# Nanobody edits against an AA1-like domain-containing protein

The target was an AA1-like domain-containing protein from Pleosporales.

Target sequence: MLSPILPLLLSTLPLLTTATPLLTRQSDTPSLTITNFIAFHADPYIEGAQSNLSFHVSDTRPGALGIEVDCAVPPTYFNLYAISALFDNCGDMARDVWYRYSETGLTVRRGWWVNETAYVRGTATQSLAGINPTTLADGKLWRKEEAWAFPMTVRASNPP

Starting nanobody, numbered sequentially along the chain: QVQLQESGGGLVQPGGSLRLSCAASGSISNILTKGWYRQTPGNQRELVATILNDGRKYYADSLKGRFTISRENAENTVYLQMNSLKPEDTAIYYCKYAVRLSEENKVTYWGQGTQVTVSS

A model of the two together, with the target as the first chain:
Amino acid sequence: MLSPILPLLLSTLPLLTTATPLLTRQSDTPSLTITNFIAFHADPYIEGAQSNLSFHVSDTRPGALGIEVDCAVPPTYFNLYAISALFDNCGDMARDVWYRYSETGLTVRRGWWVNETAYVRGTATQSLAGINPTTLADGKLWRKEEAWAFPMTVRASNPP
Amino acid sequence: QVQLQESGGGLVQPGGSLRLSCAASGSISNILTKGWYRQTPGNQRELVATILNDGRKYYADSLKGRFTISRENAENTVYLQMNSLKPEDTAIYYCKYAVRLSEENKVTYWGQGTQVTVSS
Repeated sequence: MLSPILPLLLSTLPLLTTATPLLTRQSDTPSLTITNFIAFHADPYIEGAQSNLSFHVSDTRPGALGIEVDCAVPPTYFNLYAISALFDNCGDMARDVWYRYSETGLTVRRGWWVNETAYVRGTATQSLAGINPTTLADGKLWRKEEAWAFPMTVRASNPP
Repeated sequence: QVQLQESGGGLVQPGGSLRLSCAASGSISNILTKGWYRQTPGNQRELVATILNDGRKYYADSLKGRFTISRENAENTVYLQMNSLKPEDTAIYYCKYAVRLSEENKVTYWGQGTQVTVSS
């Protein structure tokens, strides 16, 4: 009977301030970490300019919960929002890591087993508003090399 | 489980021609696009050609007029006809299918690649 709706990964002590690392400050919000995020939006009036998107997804939880995977849209003449509007798989489908990219930002989704019979999926969205773009001669570049946390909203799901 | 397998690569002299084929294994429906990319060591994959499910074709600007993408009516096969080959066309060529799985999801499948070498 140890199947809470949110995964319990660390501790059961209650939440309190700095004096209470032993309190149940459970990380009920599993998080993915995005690194090396690049979104280049080519200027459509510059002939030959191509857009691309790439980033690395990690989940540093121990054991089978951990993952490392790259997600990308290779260089394209198509609008990134148009071709990334549906969730697309990162790496192989067995890892169940997916992304979507739109004007609202980057959305990532990942599934995992919480026990032998219960599967969940987490979804998280981060806006690009906190990233200052660089204007280049052929487009605009959003880049965030450092770790970018994606705390997930988790719900029960069917396994893939 | 869809797997893509390229064929038709090899060694060719400059000015020559090759025809690449990509066959998909397994049952596929709802294909959005088929395409070809290529990659040289140390570089990102670059677009060569894409064909949409409605038949529209797109090519990288630098390859215009030399390469032609086509497909079979059964939609399980895509081809790349490469003419007037130059040494700079030497690369590993990958086929790619984008397939709609549901209202919200698609998947991109990549082949394992076929080597094309244009040797002077």

All structures were computed, and the effect of each edit was inferred from how a model rated the predicted interface, so nothing here was measured.

## N53D, Y58K and Y59I

The mutant combining N53D, Y58K and Y59I in CDR2 scored above the starting design and became the incumbent. The binder's Tyr58 had packed against Phe78 in a target loop, whereas Lys58 lay against both Tyr77 and Phe78. Lysine's long, flexible chain can rest along aromatic rings, which may have suited this spot. Binder position 53 had no steady contact before or after, and position 59 only grazed target Tyr77. The gain could not be assigned to any one edit.

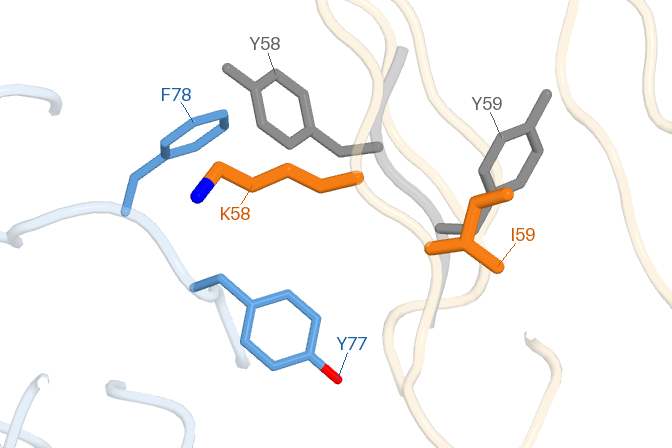
Y58K and Y59I beside target Tyr77 and Phe78, with old side chains in gray, new ones in orange and target residues in blue. The close-ups each come from a single predicted structure, whose polar contacts are dashed; the discussion ignores those that don't recur across predictions.

## K34M and S102D

Predicted affinity rose with K34M in CDR1 and S102D in CDR3, and both were carried forward. Neither position touched the target steadily in either design. The pair made the binder more negative, but the contacts did not explain the improvement.

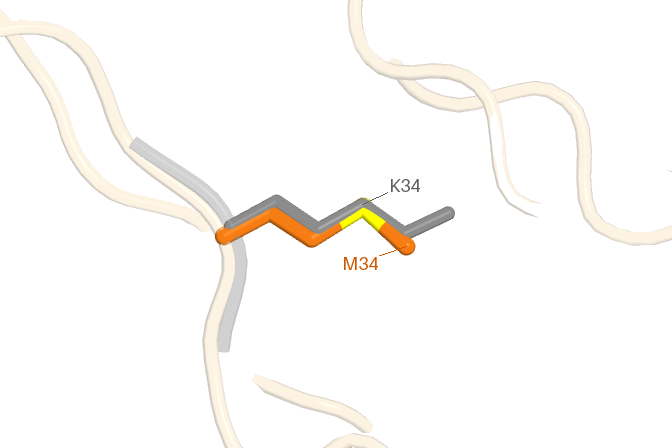
The binder's K34M edit, with no target residue near enough to be drawn.

## L52I

The CDR2 edit L52I left predicted binding about the same, so the incumbent stayed. The binder's Leu52 had packed against target Phe78, while isoleucine, which branches closer to the backbone, only brushed it. Close packing here appeared to matter little.

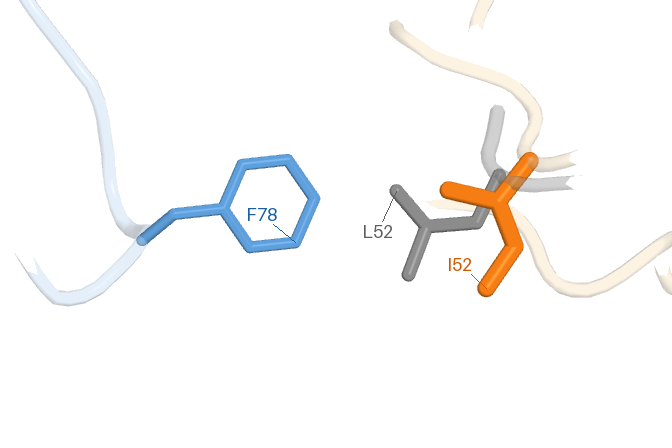
L52I next to target Phe78.

## L32V and I59F

With L32V in CDR1 and I59F in CDR2, the mutant was less likely to bind, by the model, and was dropped. The shorter Val32 gave up a marginal contact with target Leu86, and Phe59 grazed target Tyr77 just as isoleucine had. Elsewhere, binder Tyr37 lost its hydrogen bond to the backbone of target Pro75, and binder Leu52 came away from target Phe78. These losses suggested a shifted fit along the target loop, which either edit could have caused.

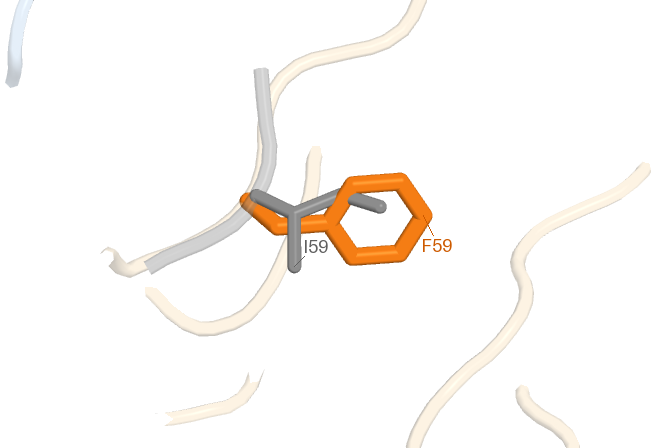
The binder's I59F edit, with no target residue within drawing range.

## S29T, N30G and T33S

The CDR1 edits S29T, N30G and T33S were together predicted to stabilize the complex, and this mutant became the incumbent. None of these positions made steady contact with the target, before or after. Glycine may have let CDR1 adopt a more favorable shape, but the contacts offered no explanation.

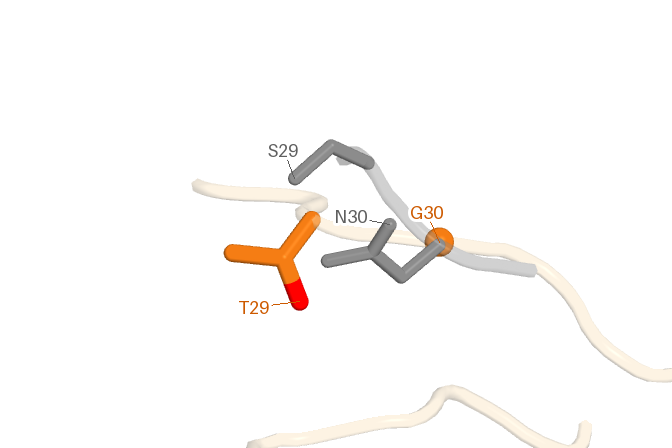
S29T and N30G on the binder, with no target residue close enough to appear.

## T108N

T108N in CDR3 lowered predicted affinity and was not kept. The binder's Thr108 had hydrogen-bonded to Asp88, on a target strand, through its side chain and its backbone. Asn108 kept the side-chain bond but lost the backbone one. Packing against target Trp98 also passed from binder Val107 to Asn105. Threonine favors an extended backbone more than asparagine does, so it may have held this stretch in better alignment with the strand.

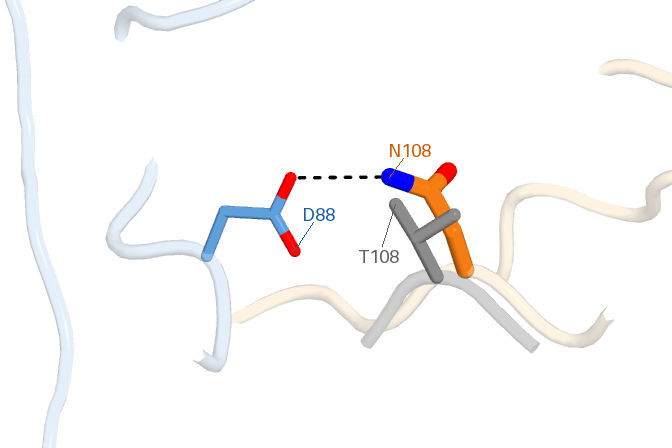
T108N beside target Asp88.

## T50Q

The mutant carrying T50Q in CDR2 was predicted to bind more tightly and took over as the incumbent. The binder's Thr50 had only packed against target Phe78. Glutamine kept that contact, packed against target Thr76, and hydrogen-bonded to Thr76 and to the backbone of Tyr77. Its extra length and terminal amide probably let it reach polar groups on the loop that threonine could not.

The surroundings adjusted too. Binder Leu47 gained packing against target Thr76, and binder Lys64 formed a salt bridge with target Glu47, while the backbone of binder Asp61 lost its hydrogen bond to target Tyr77.

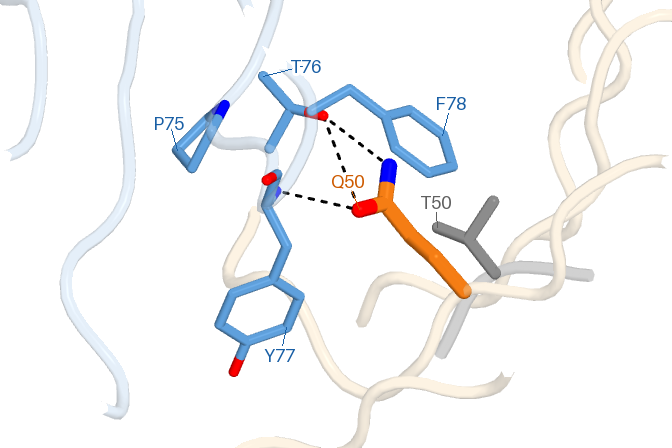
T50Q against target Pro75, Thr76, Tyr77 and Phe78.

## Q50T and K106R

Pairing the reversion Q50T with K106R in CDR3 gave a mutant that scored far below the incumbent, and it was discarded. Thr50 lost glutamine's hydrogen bonds to the target loop. Binder Leu47 no longer packed against target Pro75 and Thr76, and the salt bridge from binder Lys64 disappeared.

Arg106 reproduced the lysine's contacts with the target: a hydrogen bond to the backbone of Ile83, packing against Leu86 and Asp88, backbone pairing with Phe87 and a salt bridge with Asp88. Losing glutamine probably explained part of the drop. Its size hinted that arginine also carried a cost, though the contacts showed none.

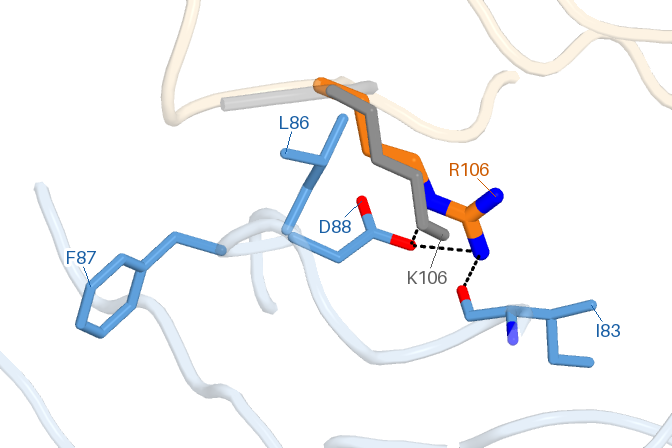
K106R among target Ile83, Leu86, Phe87 and Asp88.

## I59E and V107R

I59E in CDR2 and V107R in CDR3 made the binder more likely to bind, by the model, and both passed into the new incumbent. Glu59 still only skimmed target Tyr77. Val107 had packed against target Met93 and Trp98, whereas Arg107 kept only Met93, and binder Lys106 lost its salt bridge with target Asp88. These losses did not account for the gain, although they suggested that the salt bridge was dispensable. Both edits replaced hydrophobic side chains with charged ones, which may have suited partly exposed positions.

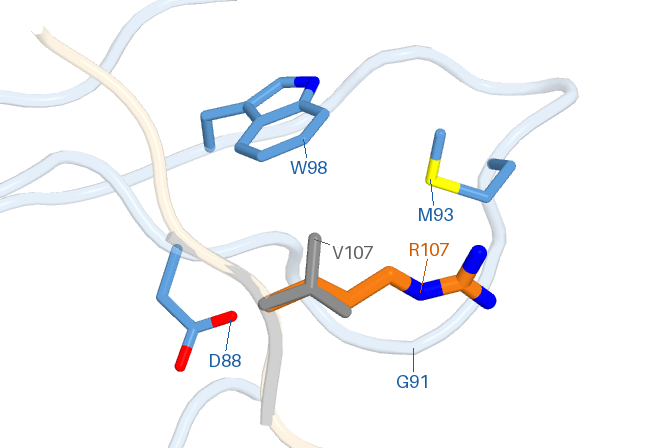
V107R near target Asp88, Gly91, Met93 and Trp98.

## K58T and E104Y

K58T in CDR2 with E104Y in CDR3 was predicted to destabilize the complex, and the incumbent was retained. Thr58 still packed against target Tyr77, and Tyr104 preserved the backbone pairing with target Phe87, which does not directly involve its side chain. The visible loss was a hydrogen bond from the backbone of binder Ala60 to target Tyr77. The shorter Thr58 might have supported that region less well, but the edits were not separated.

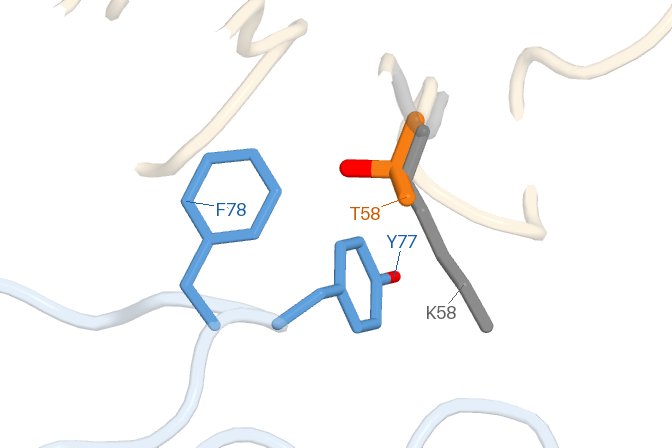
K58T beside target Tyr77 and Phe78.

## K106E and T108I

Predicted affinity fell sharply with K106E and T108I in CDR3, and the mutant was rejected. The model could not place it on the target with confidence, so only the old contacts could guide an explanation. Glu106 would put a negative charge near target Asp88 and could not donate a hydrogen bond to the backbone of target Ile83 as lysine had. Ile108 lacked the hydroxyl that had bonded to Asp88. Either change could have undermined this patch.

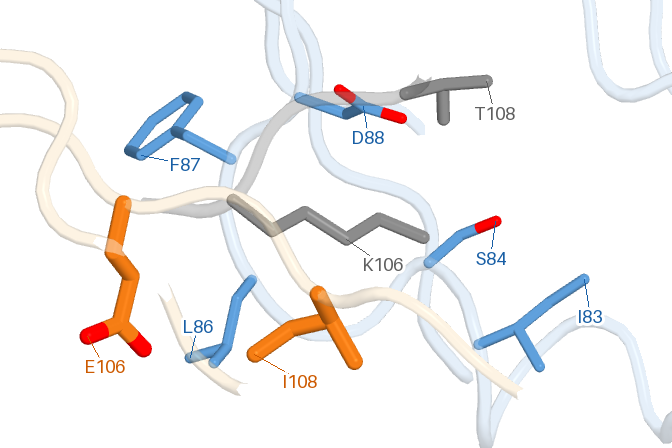
K106E and T108I with target Ile83, Ser84, Leu86, Phe87 and Asp88.

## L101V, R107P and T108S

The CDR3 mutant with L101V, R107P and T108S was predicted to bind more weakly and was set aside. Val101 no longer reached target Trp98, though Pro107 packed against both Trp98 and Met93. Ser108 kept threonine's bonds to target Asp88 and added one from its backbone to target Asn89.

Elsewhere, binder Arg100 and Tyr109 gained packing, but binder Ala60, Lys96 and Lys106 lost contacts with target Tyr77, Pro74 and Asp88, respectively. The shorter valine or the rigid proline may have altered how CDR3 sat, outweighing the new contacts.

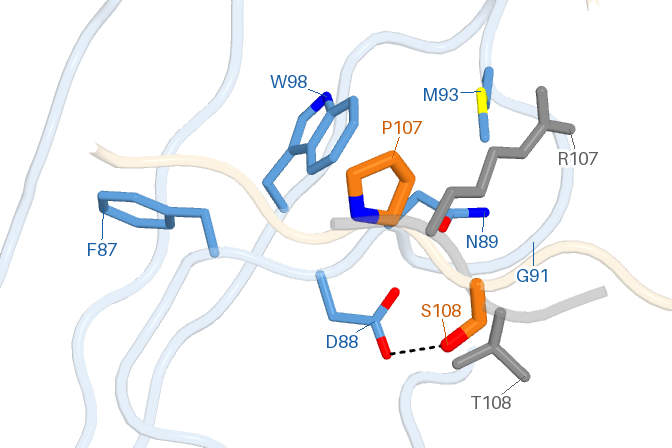
R107P and T108S with target Phe87, Asp88, Asn89, Gly91, Met93 and Trp98.

## K57Y

K57Y in CDR2 scored about level with the incumbent and was not adopted. Lysine and tyrosine alike made only glancing contact with target Phe78, so the new ring apparently found nothing useful to pack against.

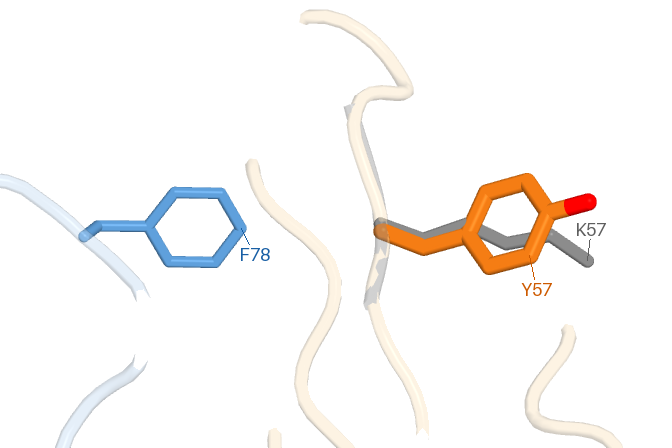
K57Y near target Phe78.

## E104N, N105M and K106Y

Together, the CDR3 edits E104N, N105M and K106Y were predicted to weaken binding greatly, and none was kept. Asn104 maintained the backbone pairing with target Phe87. Met105 traded asparagine's hydrogen bond to target Arg109 for packing against target Trp98. Tyr106 retained the lysine's contacts, and added packing against target Phe87 and a hydrogen bond to target Asp88. The broader contact evidently did not compensate. Losing the bond to Arg109, or the positive charge near Asp88, was a plausible cause.

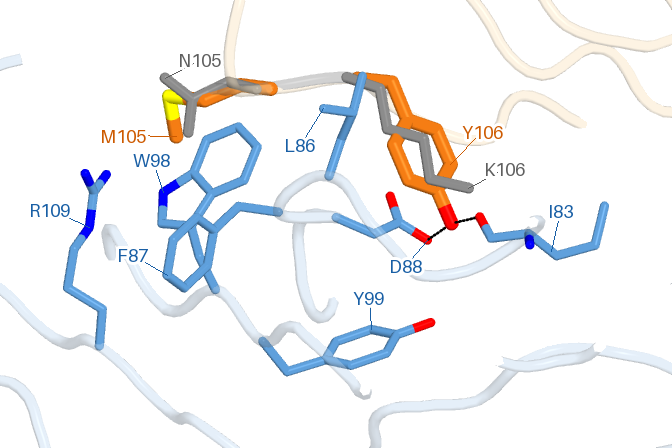
K106Y and N105M with target Ile83, Leu86, Phe87, Asp88, Trp98, Tyr99 and Arg109.

## L101W and E103K

The mutant with L101W and E103K in CDR3 was far less likely to bind, by the model, and the incumbent stood. No reliable binding arrangement was predicted. The binder's Leu101 had packed against target Trp98, where a tryptophan may have been too bulky. Glu103 had only brushed target Leu86, but reversing its charge could also have disturbed CDR3.

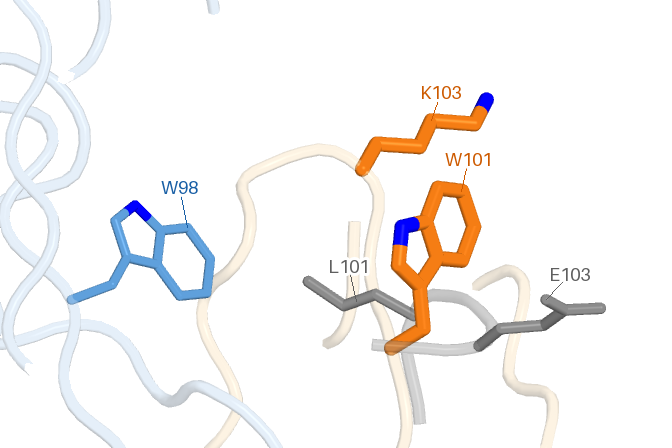
L101W and E103K near target Trp98, with the mutant laid onto the incumbent's pose.

## Q50T, K58Y and R107V

Restoring starting residues through Q50T, K58Y and R107V caused a large fall in predicted affinity, and the mutant was dropped. Thr50 again lacked the hydrogen bonds to the target loop, and Tyr58 packed against target Phe78 in place of Tyr77. Binder Leu47 lost its packing against target Pro75 and Thr76, and binder Ala60 lost its bond to target Tyr77. Val107 regained target Trp98, and the salt bridge between binder Lys106 and target Asp88 returned, without rescuing the mutant. The result fitted an important role for the binder's Gln50, although the other reversions may have contributed.

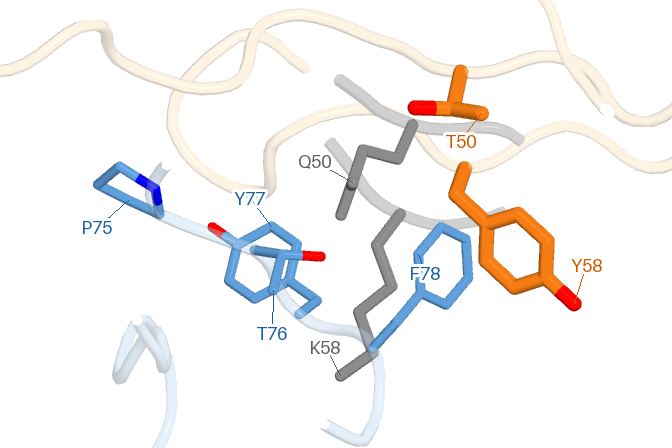
Q50T and K58Y against target Pro75, Thr76, Tyr77 and Phe78.

## The final design

The best design overall was the incumbent established by I59E and V107R. It carried S29T, N30G, T33S, K34M, T50Q, N53D, Y58K, Y59E, S102D and V107R relative to the start. It scored far above the starting design, and its interface was predicted with confidence.

Final sequence: QVQLQESGGGLVQPGGSLRLSCAASGSITGILSMGWYRQTPGNQRELVAQILDDGRKKEADSLKGRFTISRENAENTVYLQMNSLKPEDTAIYYCKYAVRLDEENKRTYWGQGTQVTVSS

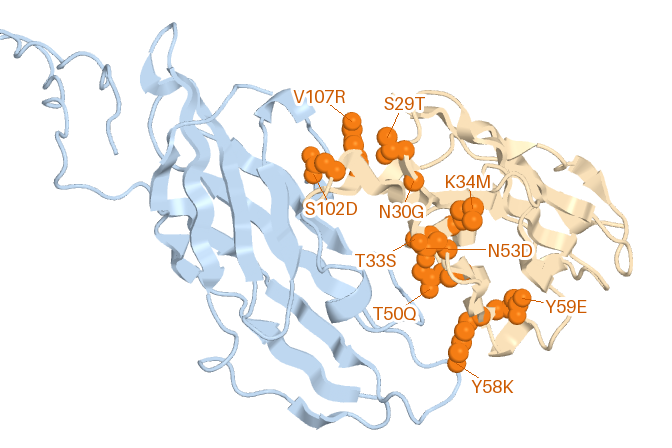
The whole final complex, with the target in pale blue, the binder in pale orange and side chains that differ from the start as orange spheres.

## What this target wants from a binder

At the target loop from Pro74 to Phe78, the predictions favored hydrogen bonding alongside packing. The clearest preference was for glutamine over threonine at binder position 50, where the longer amide reached target Thr76 and the Tyr77 backbone. Lysine at binder position 58 was favored too, though never tested alone. Binder Tyr37, Leu47, Lys96 and Trp110 also packed against this loop but were not varied.

Along the target strand at Phe87 and Asp88, the predictions favored a CDR3 that paired through the backbones of residues 104 and 106, with lysine at 106 and threonine at 108. Nearby, they favored keeping binder Leu101 against target Trp98, a hydrogen-bonding Asn105 at target Arg109, and Arg107 against target Met93. Most of these preferences rested on combined edits.

The predictions argued against shortening binder Gln50 to threonine or placing asparagine at 108. They also disfavored mutants that replaced Lys106, even with arginine, or changed the size of Leu101, while bulky aromatic substitutions brought no gain wherever they were tried. Added contacts alone were a poor guide to predicted affinity, and some gains came from positions with no steady contact at all.